The target is a PemK/MazF family toxin from a type II toxin-antitoxin system of Leptospira. Its site spans a helix (N102 to L109), the tail ending at I111, strand residues such as S29, M40 and S80, and neighboring loops.

Target sequence: MIKGDIGLFELPRQGGHEQEGMRPAIIVSYQNNCNHNMLMVIPITSNLTATRYPNTIELIPSTENGLTKPSIALIFQLRSISKNRFKKHLGKLSLQDLNYINLNMKALLQI

Starting minibinder, 71 residues: MTEEERRILRRFGAYLLQFLEAMLGDNPVVLSPSDRKRLKRMVRSAKKIAPDDERVQGAINFAEFFLENFN

Folding the sequences together gives this model.
Amino acid sequence: MIKGDIGLFELPRQGGHEQEGMRPAIIVSYQNNCNHNMLMVIPITSNLTATRYPNTIELIPSTENGLTKPSIALIFQLRSISKNRFKKHLGKLSLQDLNYINLNMKALLQI
Amino acid sequence: MTEEERRILRRFGAYLLQFLEAMLGDNPVVLSPSDRKRLKRMVRSAKKIAPDDERVQGAINFAEFFLENFN
């Protein structure tokens, strides 16, 4: 599991606005601390009404990223999740999409 | 929201940016004991000022990830 990978995760419920269930998500942290079993992830949804929220970007399906439908990365819903919630590798973001994700994470912090 | 509250949130975002940039540059994230105290205080303030703002919640999620992984 490395930064830029898209995996299928069992996302727990954390209030009414957050994605839950078996969902694709982007890994945006490194496994650089051997004392922790946590990752930071960005949930992905195929519900295109999600573009109503700030800090969302559209992902185009590709063989490389493993998505089968037009999807939205929900940067504003980034969260910490246990590594044992990782269930299946789906693919990897292109370098271009990963760069766009990184820029949007910085933009999120410009509150 | 008051001007003071807005300044507090902006400082929170700016403070978090250094840790995000370390993460993005493949560098270790280092939280000193004073960083931990300050970050916990800033999280409490942010939750009080704008608990329903999605961008503020995103910033809180960043902060809590850093605090959790460097206990």

All structures and binding effects here are computed predictions, not measurements. Mutations are always in the binder, and each variant is built from and compared with the best design so far, called the reference.

Problem 1. Binder loop residue D26 touches target Y30, and F65 in helix 3 touches target L39, M40 and S80. Would D26E with F65W be a gain or a loss for binding?

Solution. Neither, as predicted, so the reference stays. E26 forms a salt bridge with target K106, while W65 hydrogen-bonds to the target M38 backbone. Lost packing by binder R55 and F62 may offset these additions.

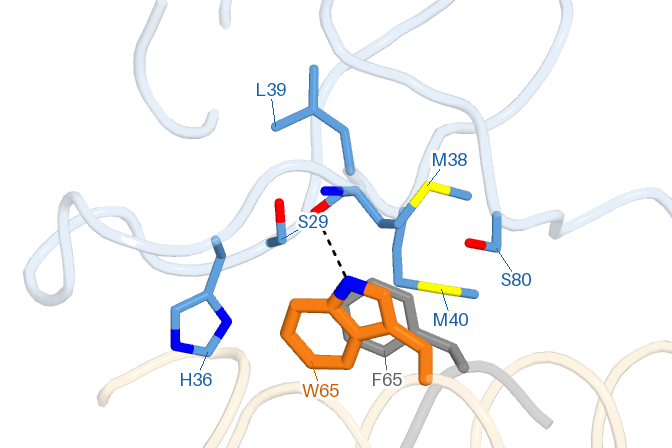
F65W near target M38, M40 and S80, with the old side chain gray, the new one orange and target residues blue. In every panel, a dashed line is a polar contact in that particular model; some don't hold up in repeat predictions, and the text doesn't count them.

Problem 2. D26 touches target Y30, while R55 in helix 3 hydrogen-bonds to target N55 and the A107 and Q110 backbones. Is D26L with R55Y an improvement or a regression?

Solution. A large predicted regression. No reliable pose emerges, so new contacts are unknown. Tyrosine probably cannot reproduce arginine's hydrogen bonds, though D26L may also contribute.

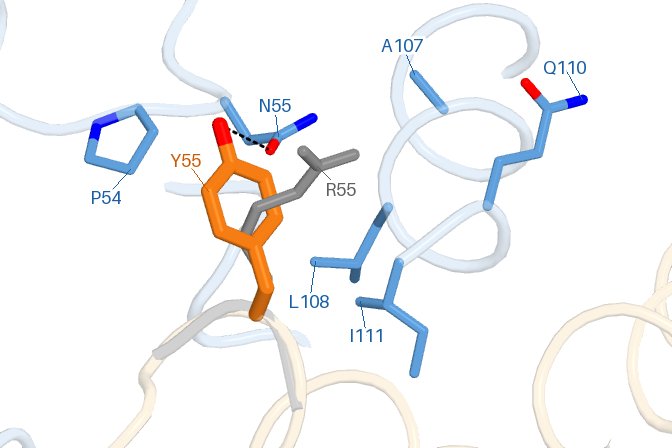
R55Y near target N55, A107 and Q110.

Problem 3. D26 touches target Y30, and binder D53, also in a loop, lacks steady contacts. What happens to affinity with D26G and D53N?

Solution. Predicted affinity rises, and this becomes the reference. G26 only grazes the target, N53 stays clear, and binder N61 gains a hydrogen bond to the target F76 backbone. Loop flexibility or reduced negative charge could help, but neither mutation is tested alone.

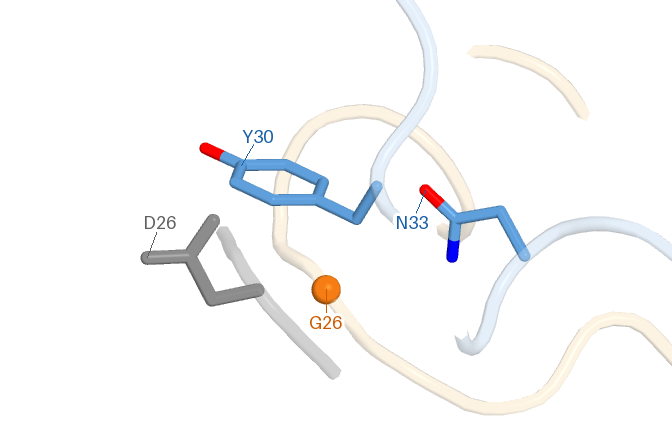
D26G near target Y30 and N33.

Problem 4. Binder F65 now rests against target M40, L78 and S80. Would F65W alone be a gain or a loss?

Solution. A predicted loss. W65 trades target L78 for S29, and binder N61 loses its new bond. The larger ring may displace helix 3, a cost perhaps masked in Problem 1 by D26E.

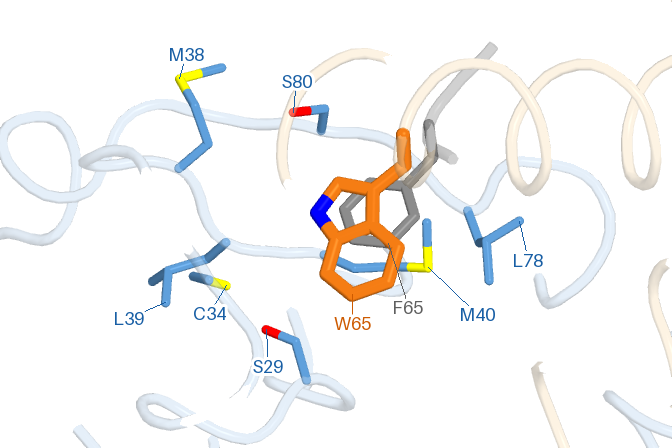
F65W near target S29, M40, L78 and S80.

Problem 5. G13 in helix 1 grazes target L109, and E54 in helix 3 touches target Y53 and P54. Is G13Q with E54Q an improvement or a regression?

Solution. A large computed regression. Q13 reaches target L109, Q110 and I111, while Q54 meets target Y53 and F76. These contacts do not explain the drop; crowding or the lost charge might.

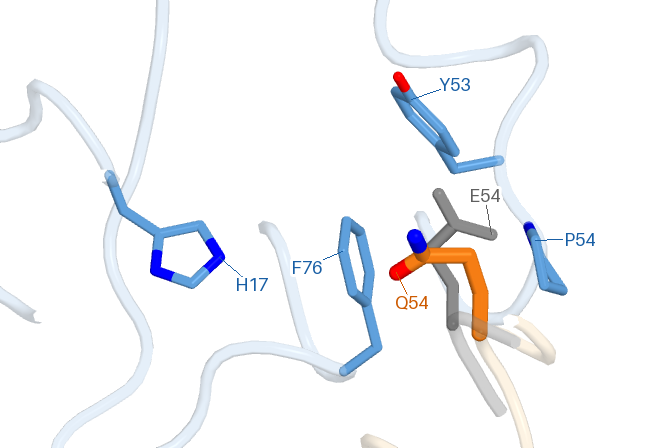
E54Q near target Y53, P54 and F76.

Problem 6. In helix 3, G58 grazes target F76 and L108, and F62 lies against target L78, M105, L108 and L109. What happens to affinity with G58A and F62Y?

Solution. Modelled affinity rises, and both mutations carry forward. A58 settles against target L108. Y62 keeps the ring's contacts, adds target F76 and hydrogen-bonds to the target I75 backbone. Alanine plausibly fills a gap and steadies the helix, while tyrosine's hydroxyl finds a polar partner beside a hydrophobic patch.

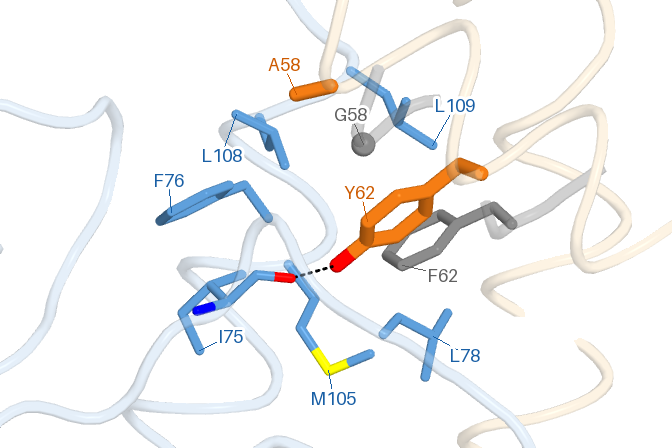
F62Y and G58A near target I75, F76 and L108.

Problem 7. M23 in helix 1 touches target N33 and M40, and Y62 occupies that hydrophobic patch. Would M23F with Y62L be a gain or a loss?

Solution. A loss in predicted binding. F23 meets target V28, S29 and N33, but L62 retains only target L78 and L109. Leucine, lacking both ring and hydroxyl, probably underfills the patch.

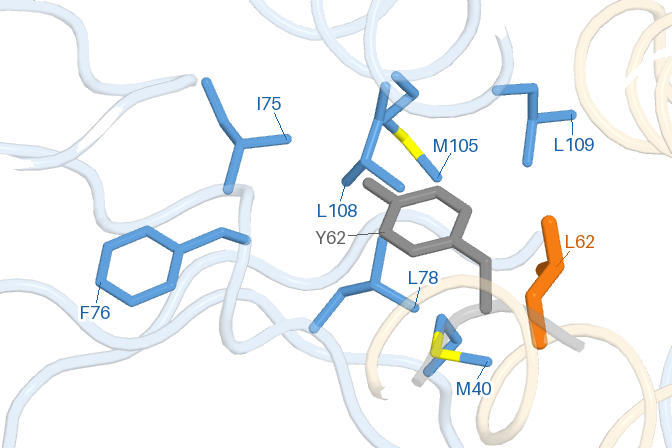
Y62L near target I75, L78 and L109.

Problem 8. M23 touches target N33 and M40, and G25, ending helix 1, grazes target Y30. Is M23N with G25I an improvement or a regression?

Solution. A large modelled regression. N23 hydrogen-bonds to the target Y30 backbone but gives up methionine's packing, and I25 adds no firm contact. Lost hydrophobic burial or strain at the helix end could be responsible.

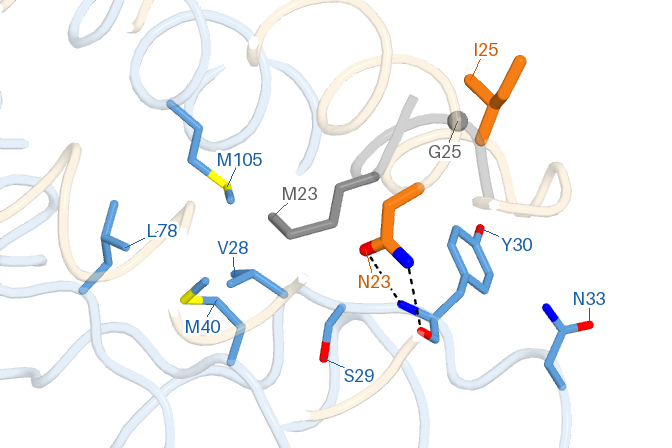
M23N and G25I near target Y30, N33 and M40.

Problem 9. R6 in helix 1 touches target I111, and Y62 bonds to target I75 while covering the patch. What happens to affinity with R6T and Y62I?

Solution. Predicted affinity falls. T6 has no steady partner, and I62 touches only target M40, L78 and L109. Both replacements seem too short to keep the old contacts.

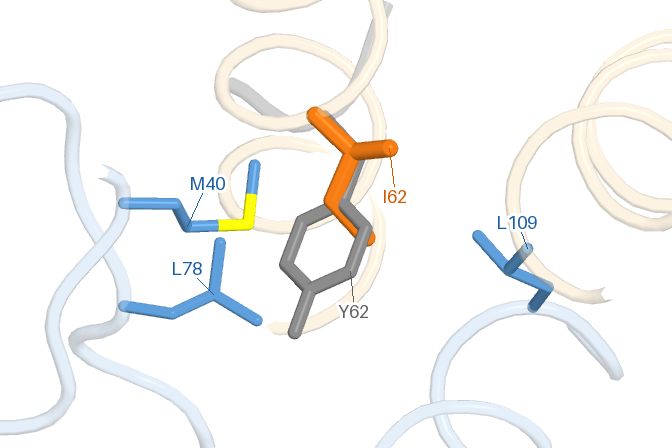
Y62I near target M40, L78 and L109, with the old binder laid onto the new pose.

Problem 10. L24 in helix 1 touches target N102, M105 and K106, and its backbone hydrogen-bonds to target K3. Would L24I be a gain or a loss?

Solution. A large predicted loss. I24 keeps the same partners, so local contacts do not explain it. Elsewhere, binder Y62 leaves target I75 and F76 and bonds to target N55 and M105, suggesting that branching next to the backbone alters how the helices sit.

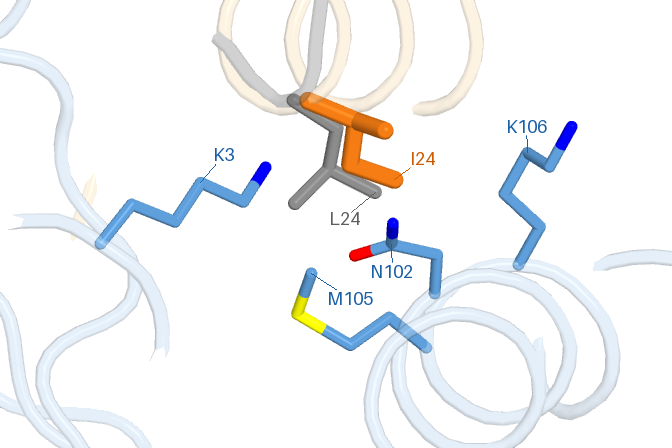
L24I near target K3, N102, M105 and K106.

Problem 11. F19 in helix 1 makes no lasting target contact. Is F19P an improvement or a regression?

Solution. A predicted improvement, and the new reference. P19 also stays off the target, but binder M23, L24 and F70 gain contacts with target S29, V28 and Q31, respectively. Proline usually disrupts helices; here it may bend helix 1 into a closer fit.

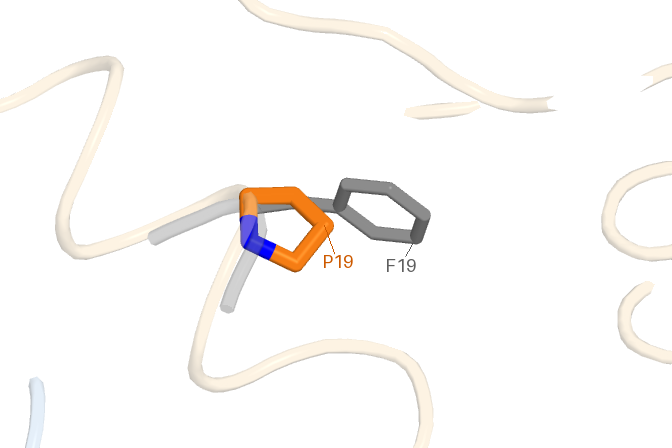
F19P, with no target residue close enough to draw.

Problem 12. M23 now touches target S29, M40 and L78, and binder loop residue F70 touches target Q31, N32, N33 and M40. What happens to affinity with M23F and F70A?

Solution. Computed affinity falls. The pose shifts, F23 gains neighbors but loses target L78, and A70 disengages. Removing the ring at 70, or replacing flexible methionine, may unseat this end.

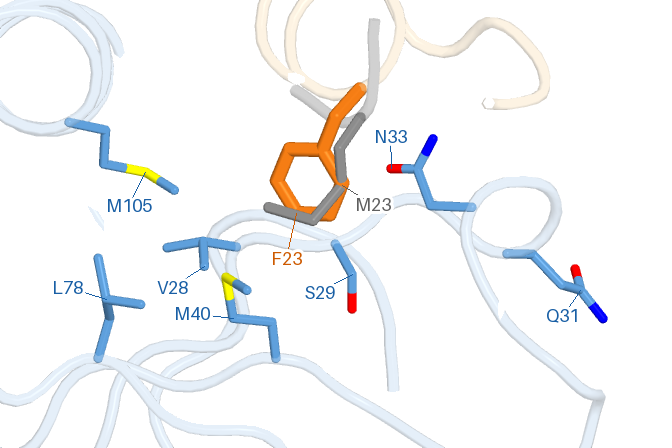
M23F near target S29, M40 and L78.

Problem 13. E21 in helix 1 touches target K106, and G26 grazes target K3 and Q31. Would E21Q with G26F be a gain or a loss?

Solution. A large predicted loss, with no dependable pose to inspect. E21Q removes a negative charge beside lysine, and phenylalanine may hinder the loop, as leucine may have in Problem 2.

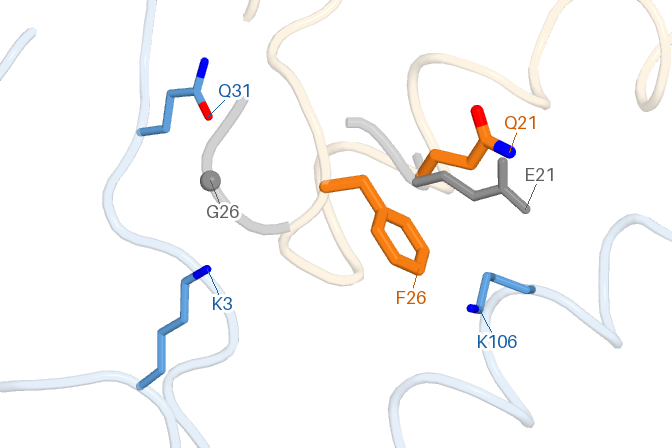
G26F and E21Q near target K3, Q31 and K106, with the variant laid onto the reference pose.

Problem 14. Y62 covers the hydrophobic patch, and F70 lies along target Q31 to N33 and M40. Is Y62L with F70A an improvement or a regression?

Solution. A regression in modelled binding. The binder shifts, L62 holds only target L78 and L109, and A70 loses contact. Reduced aromatic packing is the likely cause, though each mutation's share is unknown.

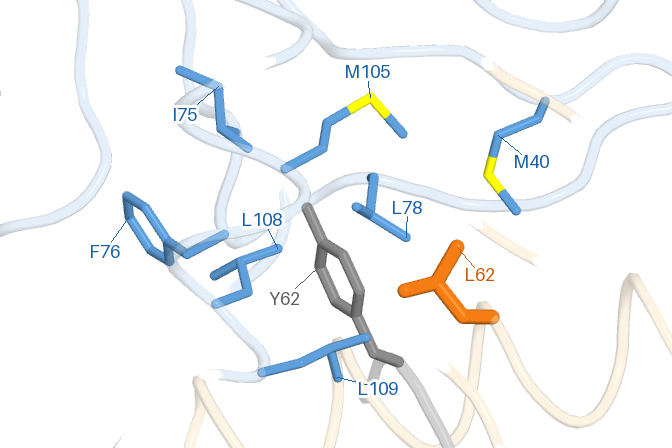
Y62L near target F76, L78 and L109.

Problem 15. Y62 bonds to target I75, while N69 in helix 3 touches target M40 and hydrogen-bonds to target S80. What happens to affinity with Y62F and N69L?

Solution. Predicted affinity falls sharply. In a shifted pose, F62 keeps most packing but loses target F76, and L69 moves to target H36. Both hydrogen bonds vanish, suggesting that they help position helix 3.

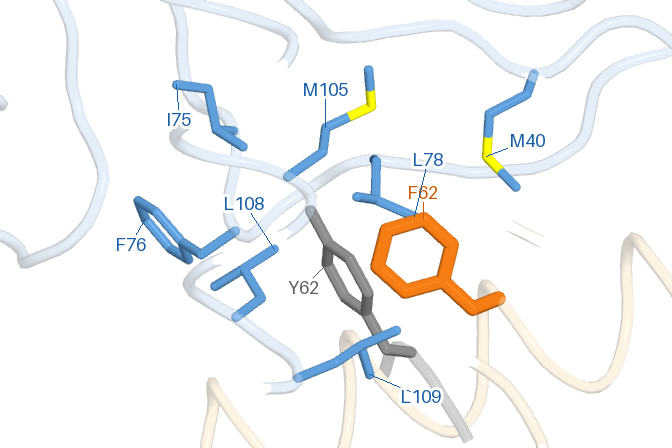
Y62F near target I75, F76 and L78.

Problem 16. L16 in helix 1 touches target L109, and N61 in helix 3 hydrogen-bonds to the target F76 and L78 backbones. Would L16Y with N61S be a gain or a loss?

Solution. A large computed loss. Y16 merely brushes target L109, and S61 bonds only to target L78. Serine is probably too short to bridge both backbones, and tyrosine may fit leucine's space poorly.

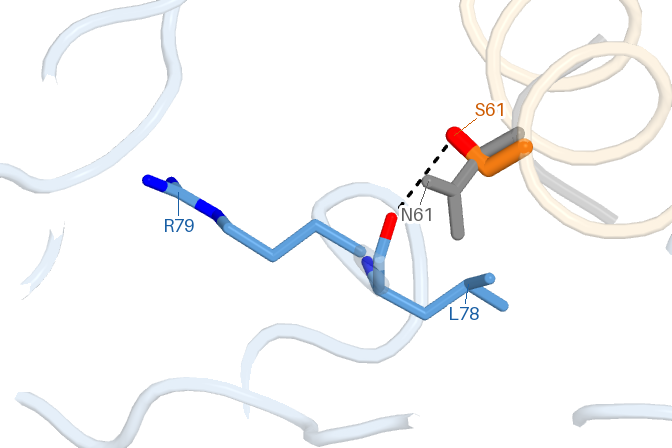
N61S near target L78 and R79, with the old binder laid onto the new pose.

The best design is the Problem 11 variant, carrying F19P, D26G, D53N, G58A and F62Y. It is predicted to bind far better than the start, with a confidently modelled interface.

Its sequence: MTEEERRILRRFGAYLLQPLEAMLGGNPVVLSPSDRKRLKRMVRSAKKIAPDNERVQAAINYAEFFLENFN

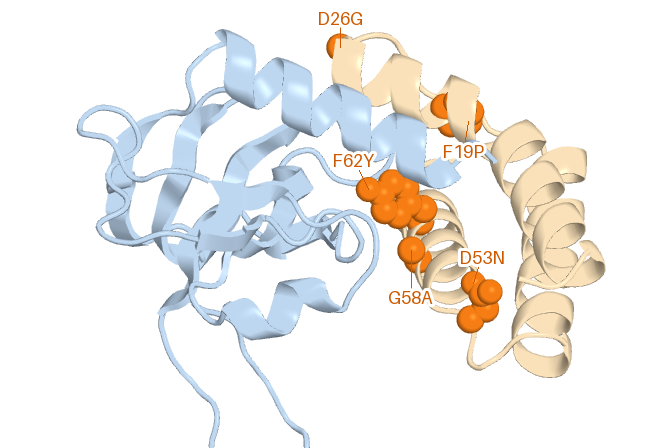
The whole final complex, with the target pale blue, the binder pale orange and side chains changed from the start as orange spheres.

The predictions favor a binder that covers the target's hydrophobic surface and hydrogen-bonds to the backbone around it. In helix 1, that means leucines at 16, 20 and 24 against the target helix and a flexible methionine at 23. In helix 3, it means tyrosine at 62 on the hydrophobic patch, a small alanine at 58 and phenylalanine at 65, with R55, N61 and N69 supplying hydrogen bonds. Binder F70 covers the target's Q31 to N33 loop, while proline at 19 and perhaps glycine at 26 appear to help through shape.

The predictions disfavor isoleucine at 24 and give no support to tryptophan at 65. Less certainly, because the mutations come in pairs, they argue against aliphatic residues at 62, bulky hydrophobic ones at 26, truncating F70, neutralizing E21 or E54, and removing helix 3's hydrogen-bonding groups.